# Redesigning a Three-Helix Minibinder Against an *Agreia* Acetyltransferase

The target is ribosomal-protein-serine acetyltransferase from *Agreia*, shown as a single chain that may be one domain of the protein. Every statement about structure or binding here is computed, not measured.

Target sequence: MTFRIDSSFLPVDLGGGASLVLRDLDTVDEMLALTERNLGRLRKWEHWAHAEQTREALAAYTTWLVSQYSLGYAVPAAIRLDDQLVGAVTARTDSYSLVTELGFWIDGAFEGRGLVGRASAALVHRLQNAGAPRIEIKTSVQNDRSRRVAERLGFVHEGTLRSALQVGDTRHDLAVYSWVPLTDQ

Starting binder, 63 residues: SELSKEQKEELFEELEALLEEMKEARENGEFSQSDFVEKFSAILEKFGLSEEEVAKLFKRYMW

Predicted structure:
């Protein structure tokens, strides 16, 4: 059995002036600026935010993401609201296990509006319709906002992996949430 | 194997050039998925990188 992402996953209209758009060359500079002004908040949860952020590295990463989208193994989306980028939602599929991990973050100024939830739901619905065998959200047990996103998507909390997440110089316990298709019939 | 600073810079320049090419192809209606996968793989091979090594390189930037 194969499960593959295709070009129909993006762009997505989320309504209310919001959309998901493919990260590409045109998004690099705006995404860099967005990341830089949110770095302090991102460093609380994201180990990658502790590395130096340069345009060159972000452009190279974006190329890798777009190549993975072309191969059917990633959906590298930015969240757009009223013609500005306000966050990111990325699905990554392991080519061997076909398990998809969902990751997301949003500009602090746009938290609490349900944007991440709507963006994540749109990608999850597309992954489900495409036959994804398992979708995961993994986040620090302390990250209540991300855990609430997983719960509102109807994902099952499968457990906690002790000390499984590196964030800067610290370790966090990792909450694992998943969705799997129904197996009856 | 680890890349030198100079090799990383060269790699990043080639990847950005490919991204520019991919965007132009999409805008012109000429995008070929297999063509760009082949070009991406050729860049990795030129620098001696496996898929696992590329994933490790970009884990610090994954978001």
């Amino acid at each position: 059995m194969t499960f593959r992402i295709d070009s129909s996953f993006l762009p997505v209209d989320l309504g209310g002036g919001a959309s998901l758009v493919l990260r590409d060359l045109d998004t690099v500079d705006e995404m860099l600026a967005l990341t830089e002004r949110n770095l302090g908040r991102l460093r609380k949860w994201e180990h990658w935010a502790h590395a130096e952020q340069t345009r060159e590295a972000l452009a190279a990463y974006t190329t890798w993401l777009v190549s993975q989208y072309s191969l059917g193994y990633a959906v590298p989306a930015a969240i757009r609201l009223d013609d500005q980028l306000v966050g990111a939602v990325t699905a990554r599929t392991d080519s061997y296990s076909l398990v998809t991990e969902l990751g997301f973050w949003i500009d602090g100024a746009f938290e609490g509006r349900g944007l991440v939830g709507r963006a994540s739901a749109a990608l999850v619905h597309r992954l489900q319709n495409a036959g994804a065998p398992r979708i995961e959200i993994k986040t620090s047990v302390q990250n209540d906002r991300s855990r609430r996103v997983a719960e509102r998507l109807g994902f099952v909390h499968e457990g906690t992996l002790r000390s499984a997440l590196q964030v800067g110089d610290t370790r966090h316990d990792l909450a694992v949430y998943s969705w799997v298709p129904l197996t009856d019939q | 194997s680890e890349l030198s600073k100079e090799q990383k810079e060269e790699l990043f320049e080639e990847l950005e050039a490919l991204l520019e090419e991919m965007k132009e192809a999409r805008e012109n209606g000429e995008f070929s998925q297999s063509d760009f996968v082949e070009k991406f793989s050729a860049i990795l091979e030129k620098f001696g990188l496996s898929e696992e090594e590329v994933a490790k390189l970009f884990k610090r930037y994954m978001w």

## The site and the starting interface

The target offers a largely helical surface. Its residues A57, A60, T63, W64, S67 and L71 form a mostly apolar strip, bordered by charged residues: R55 on one side, D24 and D26 on another. W48, R92 and W105 lie near the binder's C-terminal tail.

Helix 1 of the binder supplies most of the modelled contacts. F12, L15 and L19 pack along the strip, E16 forms a salt bridge with target R55, and K23 forms one with target D26. Helix 2 places V37 against L71 and F40 against W64 and S67. Helix 3 adds V54 and F58 around W64, and the tail ends in Y61, M62 and W63. Each step below changes the running best, which at first is the starting binder.

## Helix 1, helix 2 and the tail

Step 1 makes K23R + F40Y + M62Q. Predicted binding verdict for K23R + F40Y + M62Q in the binder: steady. The running best stays as it was. R23 of the binder keeps the salt bridge with D26 but gives up packing on L25. Y40 leaves W64, packs on S67 and L71, and hydrogen-bonds to Q68. Q62 packs on W48 and Y61, with a backbone hydrogen bond to Y61. The pose also shifts, and E16 loses its salt bridge with R55. Gains and losses may roughly cancel.

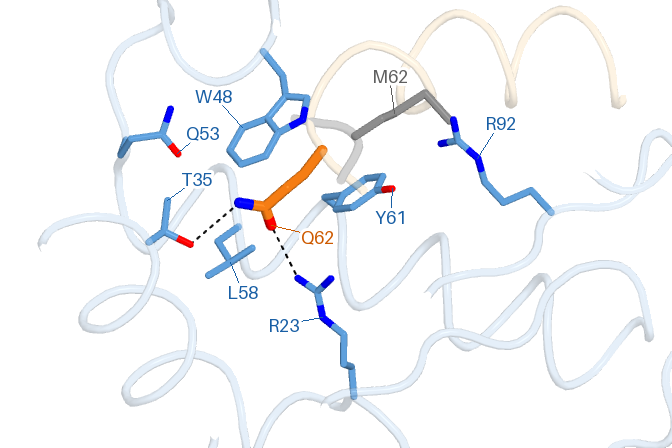
Close-up of M62Q, with the old side chain gray, the new one orange and target residues including W48, Y61 and R92 blue. Dashes in these pictures mark polar contacts in a single prediction; the discussion ignores those that don't recur across predictions.

Step 2 makes Y61M in the tail. Y61M is expected to leave binding as is, so the running best does not change. Tyrosine and methionine both pack on target A57, and the binder's R26 gains a hydrogen bond to S70. The shared contact suggests that A57 needs an apolar surface here more than an aromatic ring.

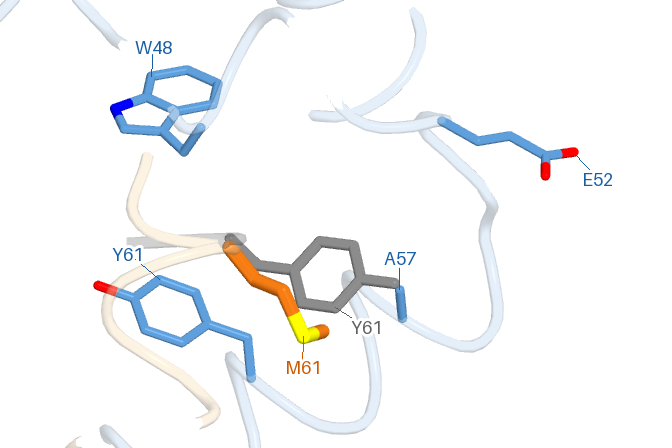
Close-up of Y61M, with target residues W48, E52, A57 and Y61.

Step 3 makes M62D, one position along. Were the binder to take on M62D, the predicted result would be no change in binding, and the running best is kept. M62 packs on target Y61; D62 instead forms a salt bridge with R92 and a backbone hydrogen bond to W48. An acid beside an arginine is a sensible pairing, and it probably offsets the lost packing.

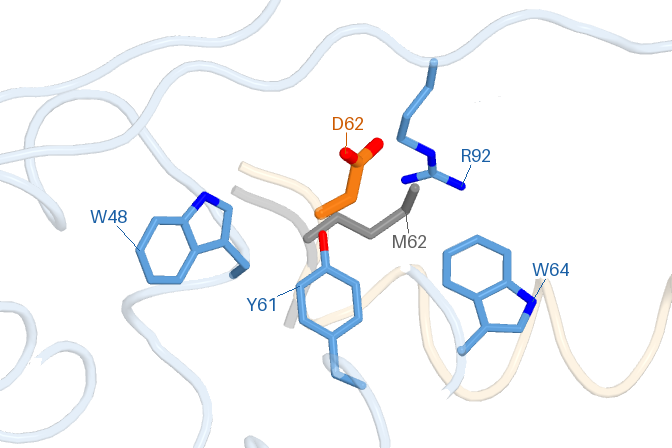
Close-up of M62D, with target residues W48, Y61, W64 and R92.

## The apolar core of helices 1 and 3

Step 4 makes F12Y + L15F + F58S. The F12Y + L15F + F58S variant looks like a worse binder than the running best in the prediction, and it is set aside. Beforehand, F12 packs on A57 and A60, L15 on A60 and T63, and F58 on A60, Y61 and W64. The variant's own placement is too uncertain for its contacts to be read. Swapping F58 for a small, polar serine plausibly costs apolar contact, but the three mutations cannot be separated.

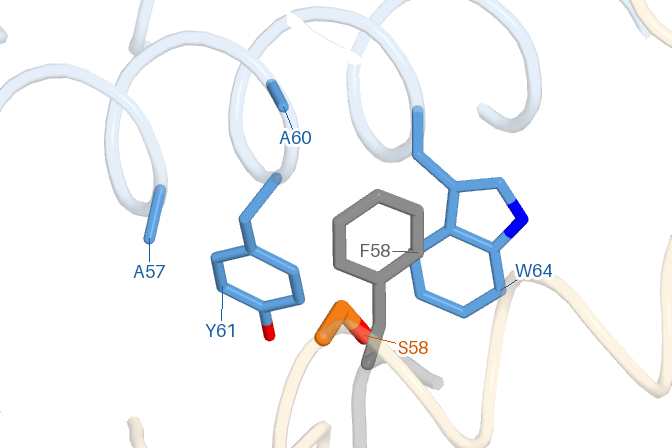
Close-up of F58S, the variant laid onto the earlier design's pose, with target residues A57, A60, Y61 and W64.

## The end of the tail, with helix 1

Step 5 makes W63P at the last residue. Predicted binding verdict for W63P in the binder: steady. The running best still stands. W63 only grazes its surroundings, among them target R23, W48, Y61 and W105, and P63 makes similarly light contact with E46, W48, Y61 and W105. With so little contact at stake, a neutral result is unsurprising.

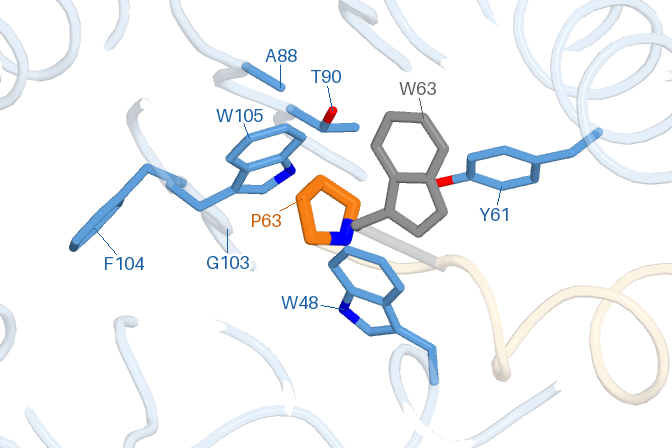
Close-up of W63P, with target residues W48, Y61, A88, T90, G103, F104 and W105.

Step 6 makes M22F + W63N. M22F + W63N is expected to improve binding, and the pair becomes the new running best. F22 packs on V66, as M22 does. N63 changes more: it packs on W48, hydrogen-bonds to target R23, and makes backbone hydrogen bonds to R23, Y61 and W105. A small polar residue appears to suit this polar pocket better than a large ring, though the pair does not show which mutation matters more.

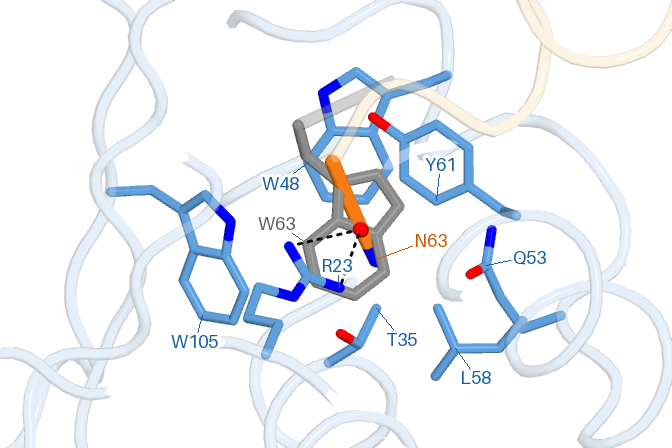
Close-up of W63N, with target residues including R23, W48, Y61 and W105.

## The face of helix 1

Step 7 makes L18T. Were the binder to take on L18T, the predicted result would be a loss of binding; the running best remains. L18 only skims target T63, and T18 has no lasting contact. Elsewhere, E16 gains packing on L25 while N63 loses its backbone hydrogen bond to Y61. These small changes do not fully explain the result.

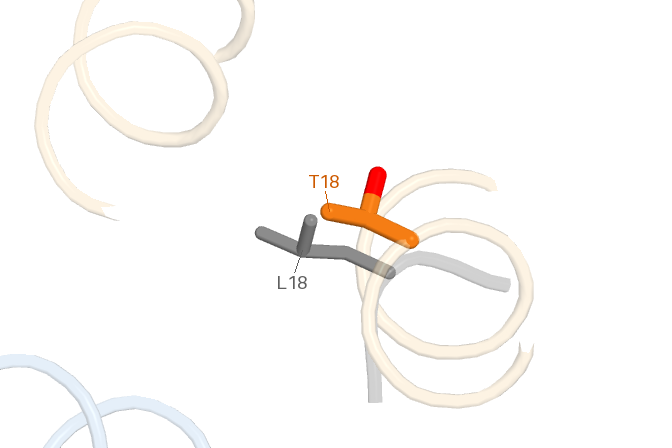
Close-up of L18T, the old binder laid onto the new pose, with no target residue close enough to be drawn.

Step 8 makes E16M. The E16M variant looks like a worse binder than the running best, again as a prediction, and is not carried forward. E16 packs on A59 and forms a salt bridge with R55; M16 keeps only the packing. The likely reason is charge: methionine cannot answer the arginine.

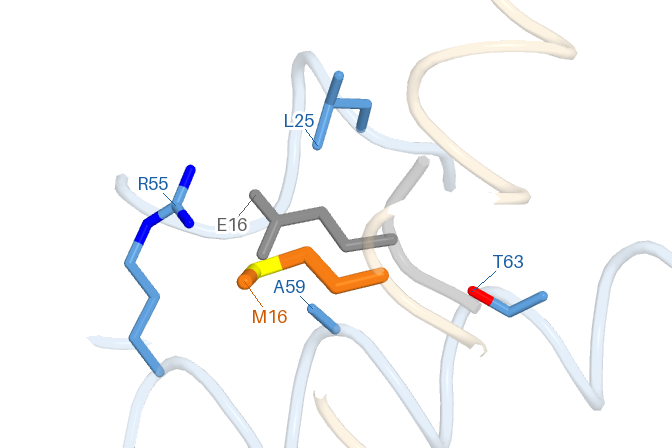
Close-up of E16M, with target residues L25, R55, A59 and T63.

Step 9 makes L15Y. Predicted binding verdict for L15Y in the binder: much worsened. The running best is unchanged. L15 packs on A60 and T63, and its backbone hydrogen-bonds to T63. The complex with Y15 is not modelled with confidence, so no replacement contacts can be described. Tyrosine is bulkier and more polar than leucine, and probably fits poorly against A60.

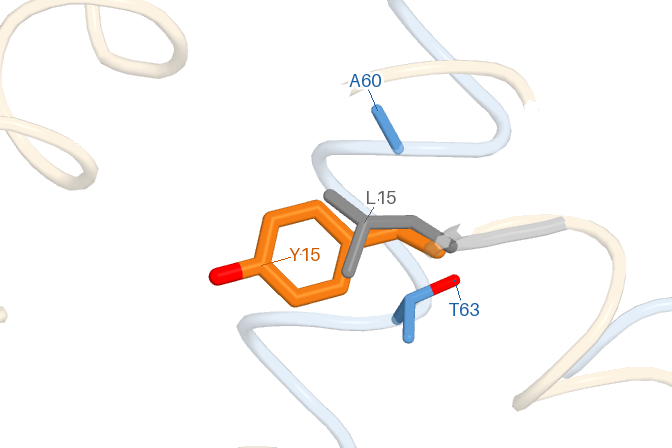
Close-up of L15Y, the variant laid onto the earlier design's pose, with target residues A60 and T63.

Step 10 makes E16Y + N63W. E16Y + N63W is expected to weaken binding greatly, and the running best holds. It puts at risk both E16's salt bridge with R55 and N63's hydrogen bonds to R23, Y61 and W105. The new arrangement is not settled enough to read. Loss of the charge opposite R55 is a plausible contributor, but the two mutations are not separated.

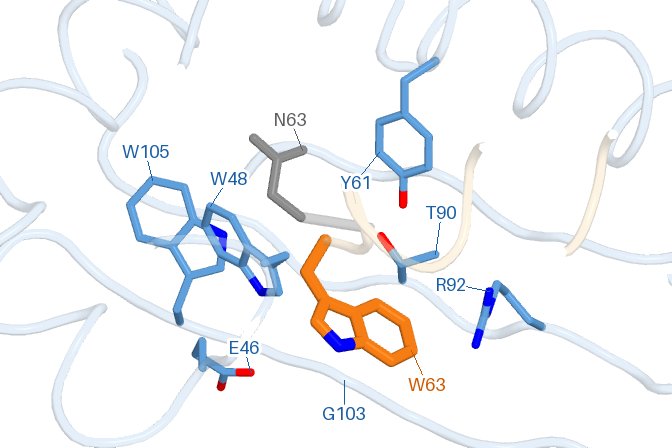
Close-up of N63W, with target residues including W48, Y61, R92 and W105.

## Y61 and M62 in the tail

Step 11 makes Y61F + M62I. Were the binder to take on Y61F + M62I, the predicted result would be a large loss of binding, so the running best stays. In that design, Y61 packs on target A57 and Y61, while M62 packs on Y61 and R92 and makes a backbone hydrogen bond to W48. The variant has no dependable modelled pose. Both replacements are apolar, and the earlier contacts alone do not explain so large a drop.

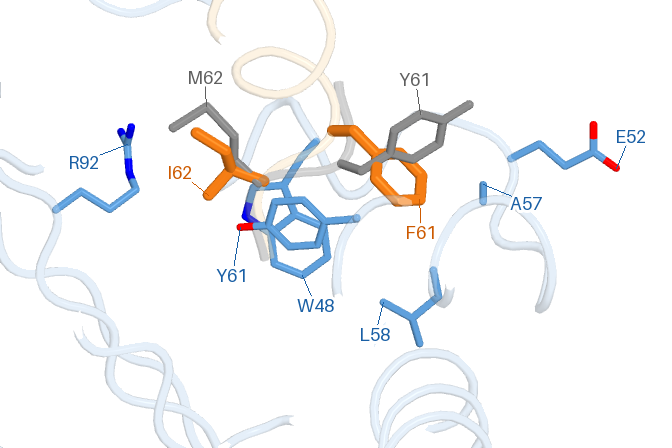
Close-up of Y61F and M62I, with target residues W48, E52, A57, L58, Y61 and R92.

## Helix 2 against the end of the strip

Step 12 makes V37L. The V37L variant looks like a much better binder than the running best by prediction, and it takes over that role. V37 packs on S70 and L71; L37 keeps both and adds S67. K23 loses packing on D26, and N63 loses its backbone hydrogen bond to W105, yet the result still strongly favors leucine. Its larger apolar side chain probably covers this patch more fully.

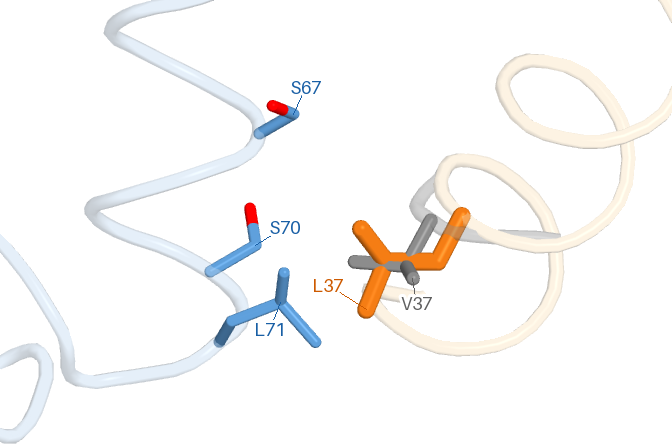
Close-up of V37L, with target residues S67, S70 and L71.

## Helix 1 and the tail together

Step 13 makes R26K + Y61F + M62G. Predicted binding verdict for R26K + Y61F + M62G in the binder: much worsened. The running best is retained. R26 forms a salt bridge with target D24, while K26 has no steady contact. F61 keeps the tyrosine's packing on A57 and Y61. G62 swaps a backbone hydrogen bond to W48 for one to Y61 and loses packing on R92. The lost salt bridge may contribute, but no single mutation can be blamed.

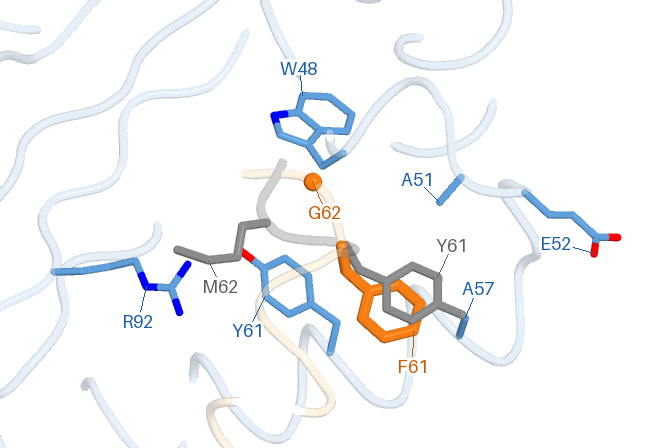
Close-up of Y61F and M62G, with target residues including W48, A57, Y61 and R92.

Step 14 makes K23T + Q33K + Y61F. K23T + Q33K + Y61F is expected to improve binding, and all three mutations enter the new running best. K23 has no steady contact beforehand; T23 packs on D24 and L25, and its side chain hydrogen-bonds to the backbone of L25. K33 still packs on S70, as Q33 does, and F61 still packs on A57 and Y61. The new contacts at T23 are the clearest local gain, though the trio does not isolate their effect.

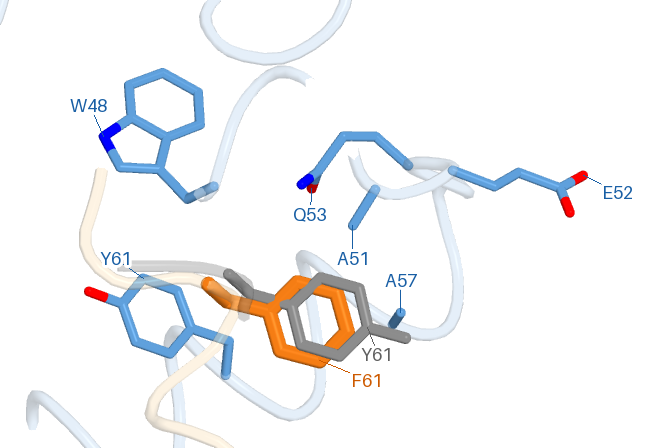
Close-up of Y61F, with target residues W48, A51, E52, Q53, A57 and Y61.

## L15 and its neighbors

Step 15 makes L15I + L19T. Were the binder to take on L15I + L19T, the predicted result would be a large loss of binding, and the running best survives. L15 packs on A60 and T63; L19 packs on D24, L25, A59, T62 and T63. The variant cannot be placed reliably. Threonine is smaller and more polar than leucine, so L19T probably gives up apolar contact, but the share due to each mutation is unknown.

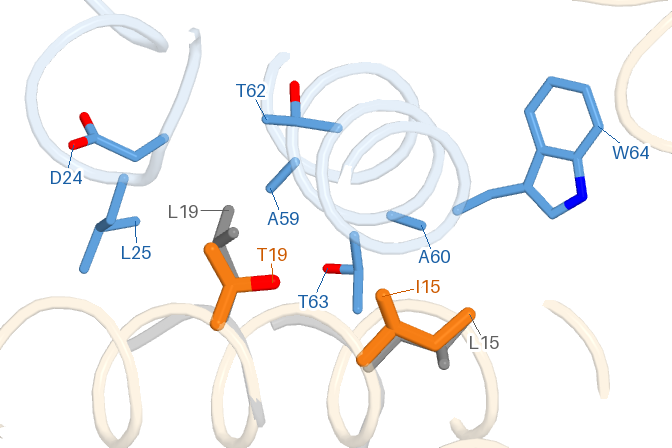
Close-up of L19T and L15I, the variant laid onto the earlier design's pose, with target residues including L25, A59, A60, T62 and T63.

Step 16 makes T23K + M62F + N63P. The T23K + M62F + N63P variant looks like a worse binder than the running best, on prediction, and goes no further. K23 only brushes L25, without T23's hydrogen bond. F62 gains packing on W48, A57, L58 and Y61, while P63 loses the contacts with target R23 and W105 but gains a backbone hydrogen bond to R92. The added aromatic packing does not seem to repay the lost polar contacts.

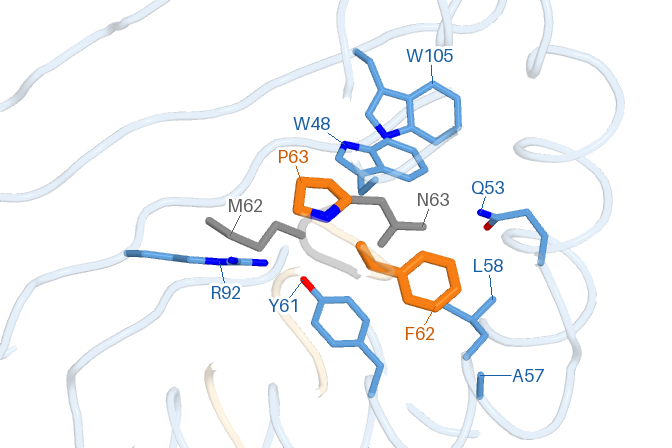
Close-up of N63P and M62F, with target residues including W48, A57, L58, Y61 and R92.

Step 17 makes L15N + K33E + F36L. Predicted binding verdict for L15N + K33E + F36L in the binder: much worsened. The running best is left intact. It has L15 on A60 and T63, K33 on S70, and F36 on T63, V66 and S67. The variant's pose is too doubtful to compare. Polar asparagine is a poor match for L15's apolar contacts, but the other two mutations may also matter.

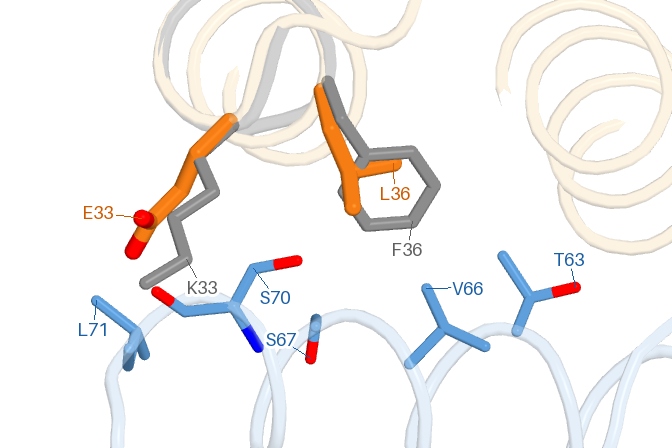
Close-up of F36L and K33E, the variant laid onto the earlier design's pose, with target residues T63, V66, S67, S70 and L71.

Step 18 makes E20K + A55D + M62G. E20K + A55D + M62G is expected to leave binding as is, so the running best is not replaced. K20 packs on L25, as E20 does. D55 exchanges packing on W64 for a hydrogen bond to it. G62 keeps the backbone hydrogen bond to W48 but loses packing on R92. Most of these contacts are kept or exchanged, which fits a neutral result.

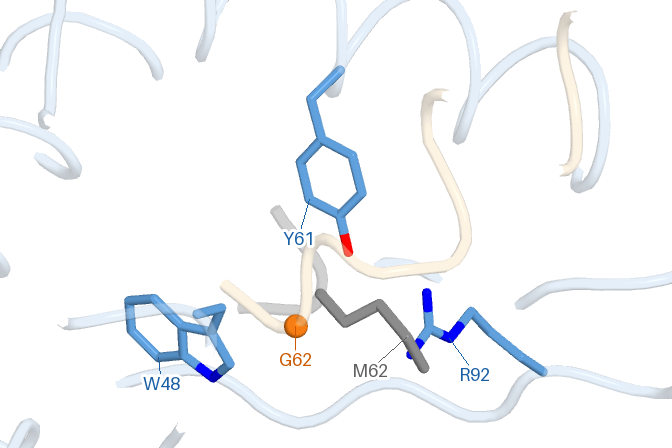
Close-up of M62G, with target residues W48, Y61 and R92.

## The final complex

The overall best is the design from step 14. It differs from the start by M22F + K23T + Q33K + V37L + Y61F + W63N and is predicted to bind much better than the starting binder.

Final binder: SELSKEQKEELFEELEALLEEFTEARENGEFSKSDFLEKFSAILEKFGLSEEEVAKLFKRFMN

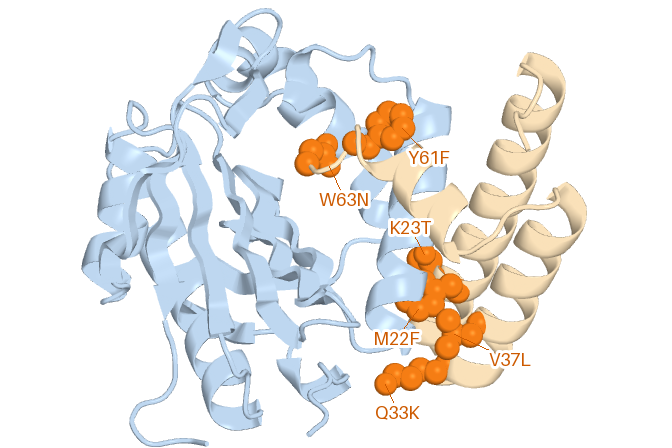
The whole final complex, target pale blue and binder pale orange, with the side chains that differ from the start as orange spheres.

## What this target wants from a binder

The predictions favor an apolar core on helix 1. L15, against A60 and T63, is the least forgiving position: tyrosine alone is much worse, and phenylalanine, isoleucine and asparagine appear only in losing combinations. L18 also favors leucine over threonine, for reasons the contacts leave unclear. Leucine at 19 looks valuable, but its replacement was never tested alone.

Position 16 favors an acid facing R55. Methionine there is worse, and tyrosine fares badly in a pair. At position 23, threonine beside D24 and L25 looks preferable to lysine, though only combinations support this.

On helix 2, leucine at 37 has the clearest support: alone, it gives a large predicted gain over S67, S70 and L71. F36 and, on helix 3, F58 are best kept apolar and aromatic as a precaution, since their replacements were tested only in losing groups.

The tail is more permissive. Position 61 accepts methionine in the starting design and phenylalanine in the final one, both against A57. Position 62 tolerates aspartate alone and glutamine in a group; glycine has mixed results, and isoleucine and phenylalanine appear only in losing sets. Position 63 favors a small polar asparagine near R23, W48, Y61 and W105, again without an isolated test.

What the predictions advise against is polar or poorly fitting side chains at L15, loss of the negative charge opposite R55, and trading the tail's polar contacts for bulk alone.